The target is a response regulator from Arcobacteraceae, one of the proteins that bacteria switch on by phosphorylation to pass a signal along. The binder is a 64-residue helical miniprotein.

Target: MTLLYVEDDDITREELEYFLEKKALKLIVAKNGQEGLELFKKHNPDLVITDIQMPVMDGIQMIKAIKEINPQVQTVIVTTFSDVEYLFEAIKLNISNYLTKPLNLYALNETLFSVSKNIFLEKENKEIFNTLKQYKDVVDERSIVSKDGIITYINEPFEKISGYKKDELLGKSHNIISHPNIDKNIFKDM

Starting binder: MSEEEEEEELRRQFAFFLNQIARAANAGDYEQVRRILEEMEATELADTAERARRLFERYLEEQQ

The predicted pose of the binder on its target:
Amino acid sequence: MTLLYVEDDDITREELEYFLEKKALKLIVAKNGQEGLELFKKHNPDLVITDIQMPVMDGIQMIKAIKEINPQVQTVIVTTFSDVEYLFEAIKLNISNYLTKPLNLYALNETLFSVSKNIFLEKENKEIFNTLKQYKDVVDERSIVSKDGIITYINEPFEKISGYKKDELLGKSHNIISHPNIDKNIFKDM
Amino acid sequence: MSEEEEEEELRRQFAFFLNQIARAANAGDYEQVRRILEEMEATELADTAERARRLFERYLEEQQ
Repeated sequence: MTLLYVEDDDITREELEYFLEKKALKLIVAKNGQEGLELFKKHNPDLVITDIQMPVMDGIQMIKAIKEINPQVQTVIVTTFSDVEYLFEAIKLNISNYLTKPLNLYALNETLFSVSKNIFLEKENKEIFNTLKQYKDVVDERSIVSKDGIITYINEPFEKISGYKKDELLGKSHNIISHPNIDKNIFKDM
Repeated sequence: MSEEEEEEELRRQFAFFLNQIARAANAGDYEQVRRILEEMEATELADTAERARRLFERYLEEQQ
């Protein structure tokens, strides 16, 4: 997990940096929203933790720009009571992870665990979805099949994916495809 | 209960309410947002809750 941490207070930033280094594979640190945005473009982190009120570019402006680049990025806002003014602006940006200052390390660790789990599940779901989409694309490209289950037409993409030629499949039951190289490509070899 | 422990508890309550409001609003459950704000108004966060309610009303107008 690559983490971007944005904090303008030098003392707070240094203290949390030591903690966060142990929780992330790669930690990127910024001191304002503009630097945070620039580093986001360079490194494409999985998670952004930021204050709202910062010099040069505030956290809301930064996250808005970041989400234009990657709408799926996980964000955590570290806030104070006075930052309630920004609550519904953050909600419009689909931010649902909030911590308060000064940070409680237990609460931070619980939030990091939950967000890391979501990042892992989203990556795994994307891999599963892409696999299922490839599988569905093979089915959609398979052919026009008669009501008797006989293959009557096949297009070129299906030939490529299945490993069969049109001549090998036309007039055959679509069950021949139930044992295809496609299943081997999706599943490990036996 | 020390003053530091009371402040930490208040901050925990604040984060709890913010996360619940955000979750309800993202689900489009605006009646739940109102209920959460009412609960928050009954705590030591009453002033913050009143401000959040005003901001919520503006948010609702923007959704029309």

How does the starting design sit? Its first helix lies over the target's F81, L87, I91, Y98 and T100, with the binder's F14, L18, I21 and A22 supplying much of the contact. Its third helix runs beside the target helix that holds V84, E85, F88 and K92. There the binder's F56 and Y59 meet F88, while R51 and E62 form salt bridges with E85 and K92. Between the helices, L45 in a loop touches F81. So we have a greasy centre with charged and polar contacts around it.

Both the structures and the outcomes here are computed, not measured: a structure prediction model scored each interface, and every verdict on binding rests on that score. Each variant is compared with the parent, the best design so far.

## Trial 1: positions 10 and 21

**Problem:** Two swaps go into helix 1 of the binder: L to M at position 10 and I to V at position 21. How would you characterise the binding outcome?

**Solution:** Impaired binding, by prediction, so the parent stays. M10 still rests on the target's F81, as L10 did. I21 touches L87 and F88, whereas V21 meets only I91. Valine is shorter than isoleucine, which may cost some greasy contact, but the swaps came together and neither can be blamed alone.

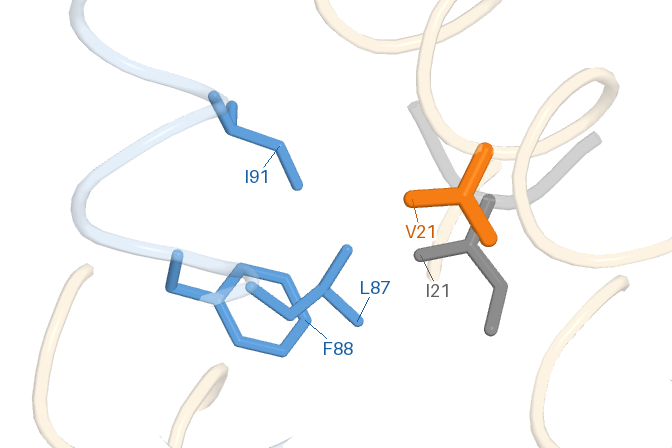
I to V at position 21, with the target's L87, F88 and I91; the old side chain is gray, the new one orange and the target blue. The close-ups each come from a single predicted structure, whose polar contacts are dashed; the discussion ignores those that don't recur across predictions.

## Trial 2: position 25

**Problem:** Now take A to K at position 25, towards the end of helix 1. Which direction does the predicted affinity for the target move?

**Solution:** Downward, so the parent is kept. A25 simply sits against the target's I91. K25 keeps that contact and adds hydrogen bonds to the I91 backbone and to N94, yet the prediction still falls. Perhaps a long, charged chain is a poor replacement for a small one beside greasy I91. Notice the lesson: more hydrogen bonds need not mean a better design.

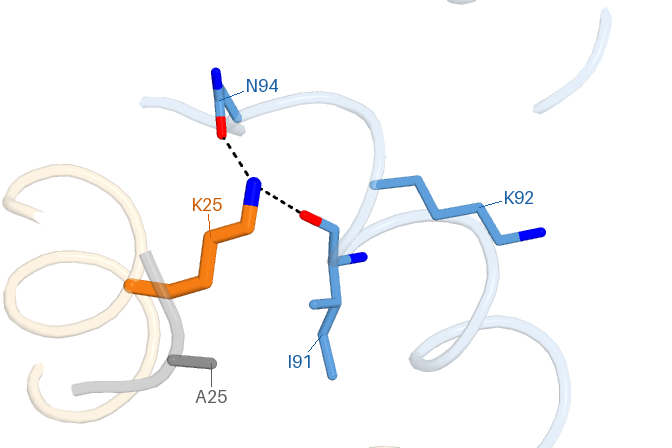
A to K at position 25, with the target's I91, K92 and N94.

## Trial 3: position 45

**Problem:** We move to the loop before helix 3, where the swap is L to V at position 45. Would you tag this variant better, worse or tie?

**Solution:** Worse, as modelled, and the parent stands. Both L45 and V45 touch the target's F81, so the local contact survives. Elsewhere, the binder's E62 loses its salt bridge with K92, and A22 loses I91. Valine's smaller side chain may fill the space by F81 less well.

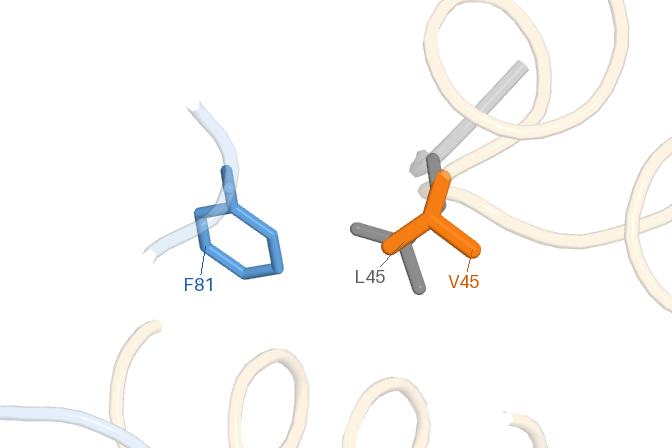
L to V at position 45, with the target's F81.

## Trial 4: position 15

**Problem:** Back in helix 1, the swap is A to S at position 15. Is the predicted binding lower or higher?

**Solution:** Neither; it is essentially the same, and the parent is retained. A15 only grazes the target's Y98 and T100, and S15 does little more, brushing L99 as well. Serine is nearly as small as alanine, so a flat prediction is no surprise.

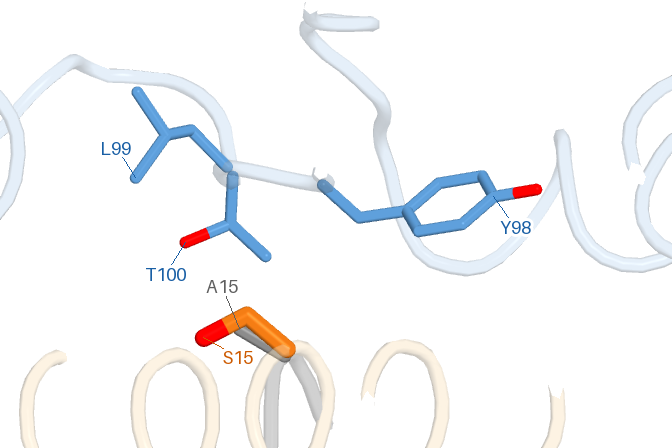
A to S at position 15, with the target's Y98, L99 and T100.

## Trial 5: positions 15 and 21

**Problem:** The same position gets something larger, A to M at 15, together with I to V at position 21. Which describes the variant better: a stronger binder than the parent, or a weaker one?

**Solution:** A weaker one, the model predicts, so neither swap is carried forward. M15 makes fuller contact with Y98, L99 and T100 of the target. V21 keeps F88 but gives up L87, and the E62 to K92 salt bridge disappears. Valine's shorter reach could again matter, though the pairing hides each swap's share.

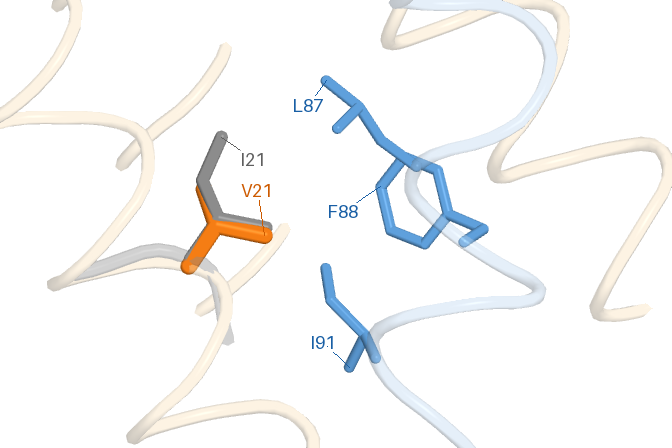
I to V at position 21, with the target's L87, F88 and I91.

## Trial 6: position 45

**Problem:** Valine was one alternative in the loop. What about L to I at position 45? Characterise the binding outcome.

**Solution:** Impaired binding, again only as predicted; L45 remains in the parent. I45 still touches the target's F81, but the binder's I21 loses F88, A22 loses I91 and E62 loses K92. Isoleucine is as large as leucine, so size alone cannot explain this. Both replacements branch closer to the backbone, and that shape may suit the spot less well.

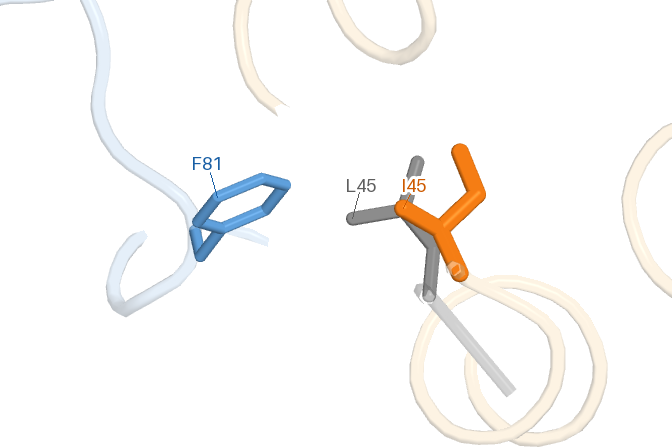
L to I at position 45, with the target's F81.

## Trial 7: positions 14 and 55

**Problem:** Two swaps on different helices: F to Y at position 14 in helix 1, and L to A at position 55 in helix 3. Which way does the predicted affinity move?

**Solution:** Upward, and both swaps enter the new parent. Y14 keeps the contacts of F14 with T80, F81 and T100, then adds V84 and a hydrogen bond to the T80 backbone. A55 still meets F88 but lets go of E85. The binder's R51 also gains hydrogen bonds to the backbone of F81 and S82. Trimming a bulky leucine may give the helices room to settle, but this variant cannot say which swap helps.

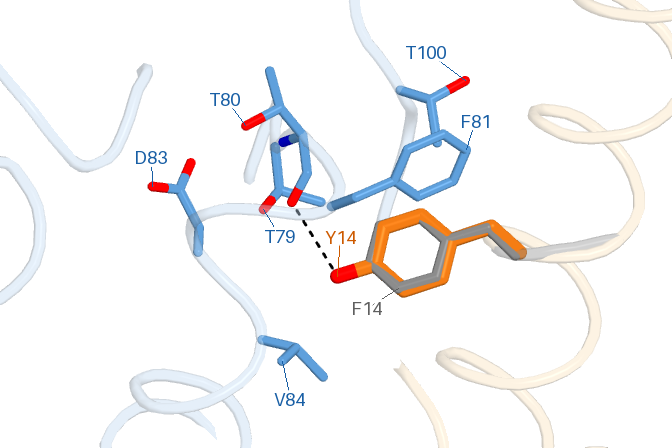
F to Y at position 14, with the target's T80, F81, V84 and T100.

## Trial 8: positions 51 and 62

**Problem:** Both swaps in this variant alter charge on helix 3: R to V at position 51 and E to K at position 62. Better, worse or tie?

**Solution:** Worse, by prediction, and the parent holds. R51 has a salt bridge with the target's E85 and hydrogen bonds to the F81 and S82 backbone; V51 keeps only its packing against V84 and E85. E62 pairs with K92, while K62 finds no lasting partner. Setting one positive charge near another is a likely part of the trouble, though the two effects are not separated.

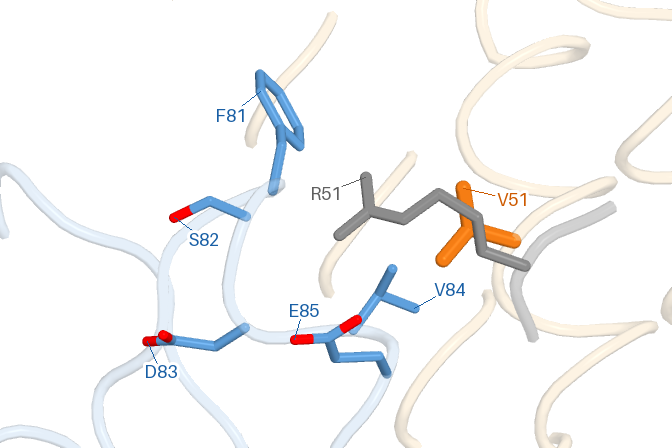
R to V at position 51, with the target's F81, S82, V84 and E85.

## Trial 9: positions 18 and 56

**Problem:** Here are two gentle swaps, L to I at position 18 in helix 1 and F to Y at position 56 in helix 3. Is the predicted binding lower or higher?

**Solution:** Neither; it is about level with the parent, which stays. I18 touches L87 and Y98 just as L18 does, and Y56 keeps F88. Each swap preserves the general character of the side chain, greasy at 18 and aromatic at 56, which fits the flat result.

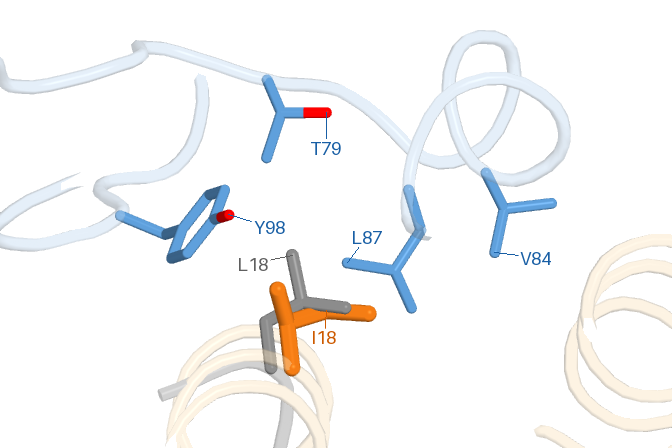
L to I at position 18, with the target's L87 and Y98.

## Trial 10: positions 10 and 15

**Problem:** Helix 1 takes L to F at position 10 and A to K at position 15. Is this expected to be a stronger binder than the parent, or a weaker one?

**Solution:** A weaker one, in the model's judgement, so the parent is unchanged. F10 still lies against F81, and K15 now reaches L99. Meanwhile Y14 loses V84, L45 loses F81 and R51 loses its hydrogen bond to the S82 backbone. Both new side chains are larger than the old ones and may crowd their neighbours, but we cannot divide the blame.

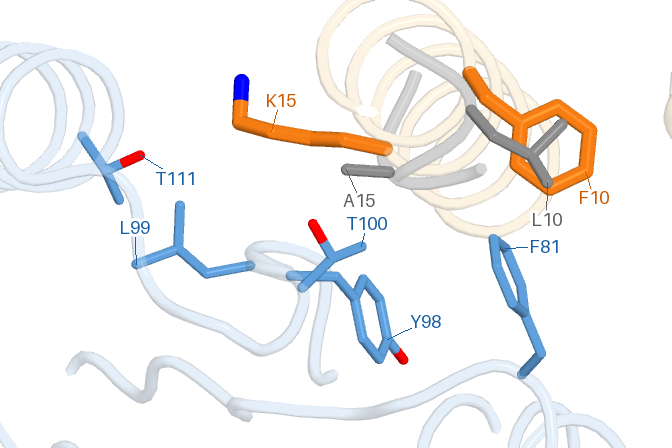
L to F at position 10 and A to K at position 15, with the target's F81, Y98, L99 and T100.

## Trial 11: position 52

**Problem:** A to L at position 52 puts a larger greasy residue on helix 3. Characterise the binding outcome.

**Solution:** Impaired binding, as computed, and A52 is kept. A52 only skims V84 and F88, while L52 presses firmly on V84. In exchange, the binder's T48 loses V84, I21 loses L87 and A22 loses I91. The extra bulk probably displaces contacts that were already working.

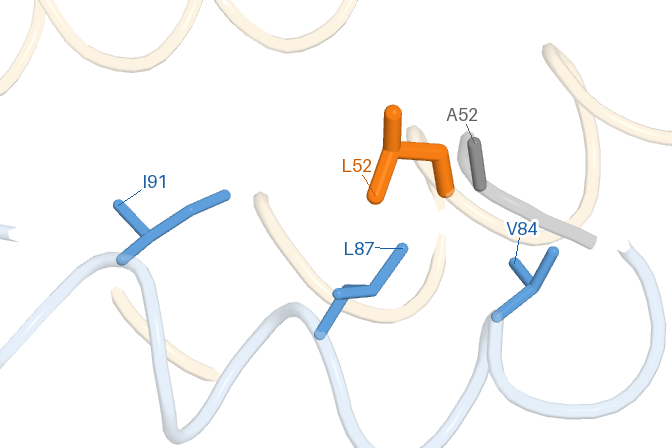
A to L at position 52, with the target's V84, L87 and I91.

## Trial 12: position 18

**Problem:** Return to position 18, this time with L to E, a greasy residue replaced by a charged one. Which direction does the predicted affinity move?

**Solution:** Upward, and E18 joins the parent. It keeps L18's contacts with L87 and Y98, and adds packing and a hydrogen bond to T79. There is a price: Y14 loses its hydrogen bond to the T80 backbone, and N19 loses its contacts with Y98. A polar partner for threonine plausibly outweighs that. Since this swap came alone, the predicted gain belongs to it.

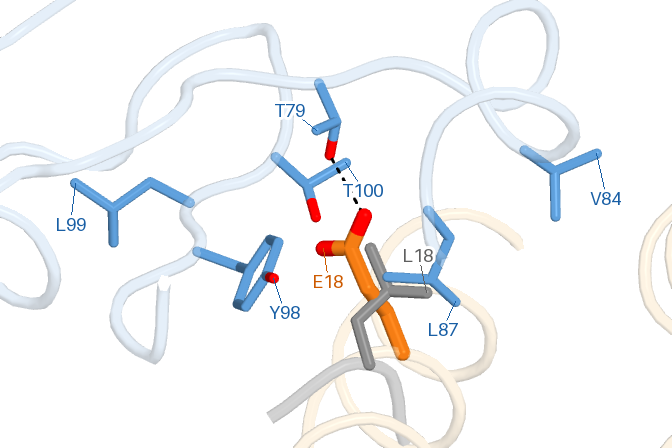
L to E at position 18, with the target's T79, L87 and Y98.

## Trial 13: position 56

**Problem:** F to Y at position 56 appears again, now alone and on the parent that carries E18. Better, worse or tie?

**Solution:** Far worse, by prediction, so F56 stays. In the parent F56 sits against the target's F88; for Y56 the model cannot settle on a trustworthy placement of the binder. That leaves no contacts to reason from. The same swap was level when paired with I18, so its effect seems to depend on the background, and nothing in the contacts tells us why.

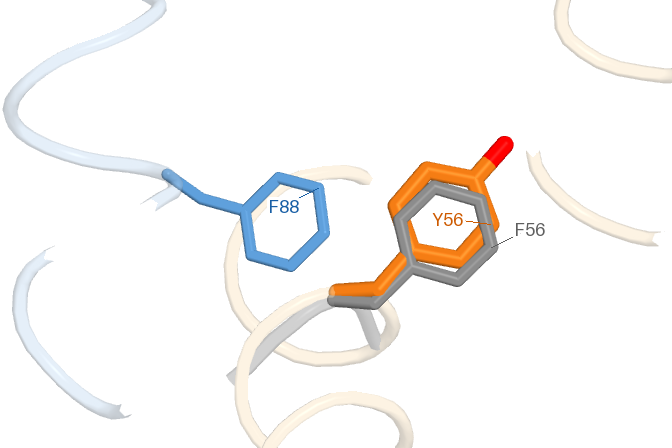
F to Y at position 56, with the target's F88.

## Trial 14: positions 14 and 51

**Problem:** Two swaps once more: Y to F at position 14, which restores the original residue, and R to T at position 51. Is the predicted binding lower or higher?

**Solution:** Higher, and both swaps enter the parent. F14 keeps T80, F81 and V84 and regains T100. T51 still packs against V84 and E85, but R51's salt bridge with E85 and hydrogen bond to the S82 backbone are gone. N19 recovers its contacts with Y98, including the backbone hydrogen bond. Perhaps a small side chain at 51 is enough here, though the swaps were not tested apart.

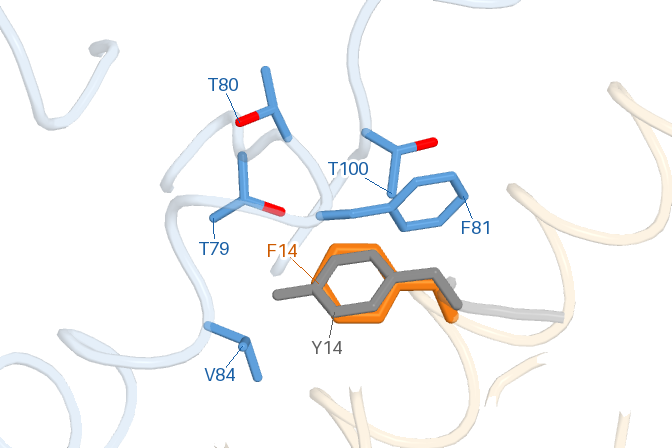
Y to F at position 14, with the target's T80, F81, V84 and T100.

## Trial 15: position 19

**Problem:** Next door to E18, the swap is N to V at position 19 in helix 1. A stronger binder than the parent, or a weaker one?

**Solution:** A weaker one, according to the prediction, so N19 stays. N19 packs against Y98 and hydrogen-bonds to its backbone; V19 merely brushes it. Valine's side chain cannot form hydrogen bonds, which is a simple candidate for the loss.

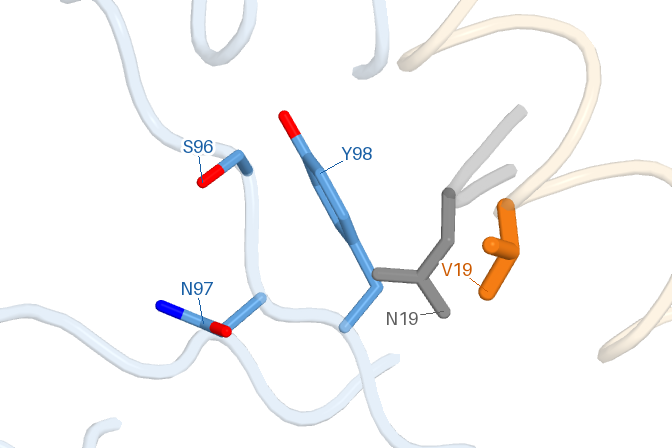
N to V at position 19, with the target's S96, N97 and Y98.

## What this target wants from a binder

The overall best is the variant from Trial 14. It differs from the start by L to E at 18, R to T at 51 and L to A at 55, and its predicted binding is far better.

Final binder: MSEEEEEEELRRQFAFFENQIARAANAGDYEQVRRILEEMEATELADTAETARRAFERYLEEQQ

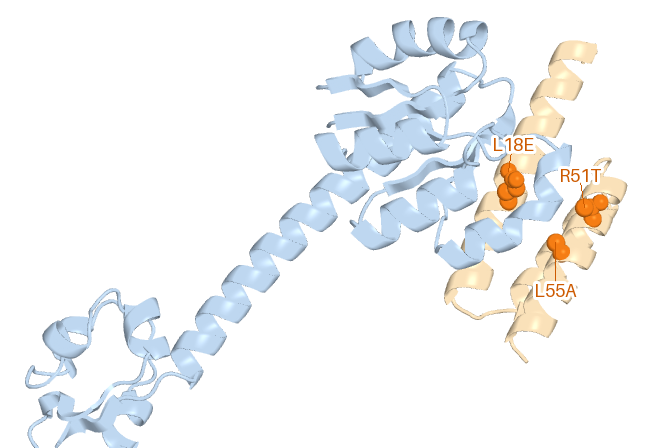
The whole final complex, with the target in pale blue, the binder in pale orange and the side chains that differ from the start as orange spheres.

The predictions favor a greasy, partly aromatic core. On the binder, F14 covers T80, F81, V84 and T100, I21 meets L87 and F88, and F56 meets F88. Leucine is the best residue tried at 45, against F81. Either phenylalanine or tyrosine appears in improved variants at 14, always beside another swap. Tyrosine at 56 is risky: level once, far worse once.

Around that core, polar groups seem to pay where they have a partner. E18 by T79 is the clearest case, and N19 by the Y98 backbone also looks worth keeping, although the variant that introduced E18 improved without that contact. A negative residue at 62 seems to suit K92, though its replacement was tried only beside another swap. The salt bridge from R51 to E85 looks dispensable, since threonine there came with a predicted gain, though not in isolation.

Small residues look right at 15, 25 and 52. Larger ones were predicted worse each time, alone at 25 and 52 but only in pairs at 15. Alanine at 55 arrived with a gain it shares with another swap. What to avoid, then, is added bulk at those small positions, probably a positive charge facing K92, and the assumption that an extra contact always helps.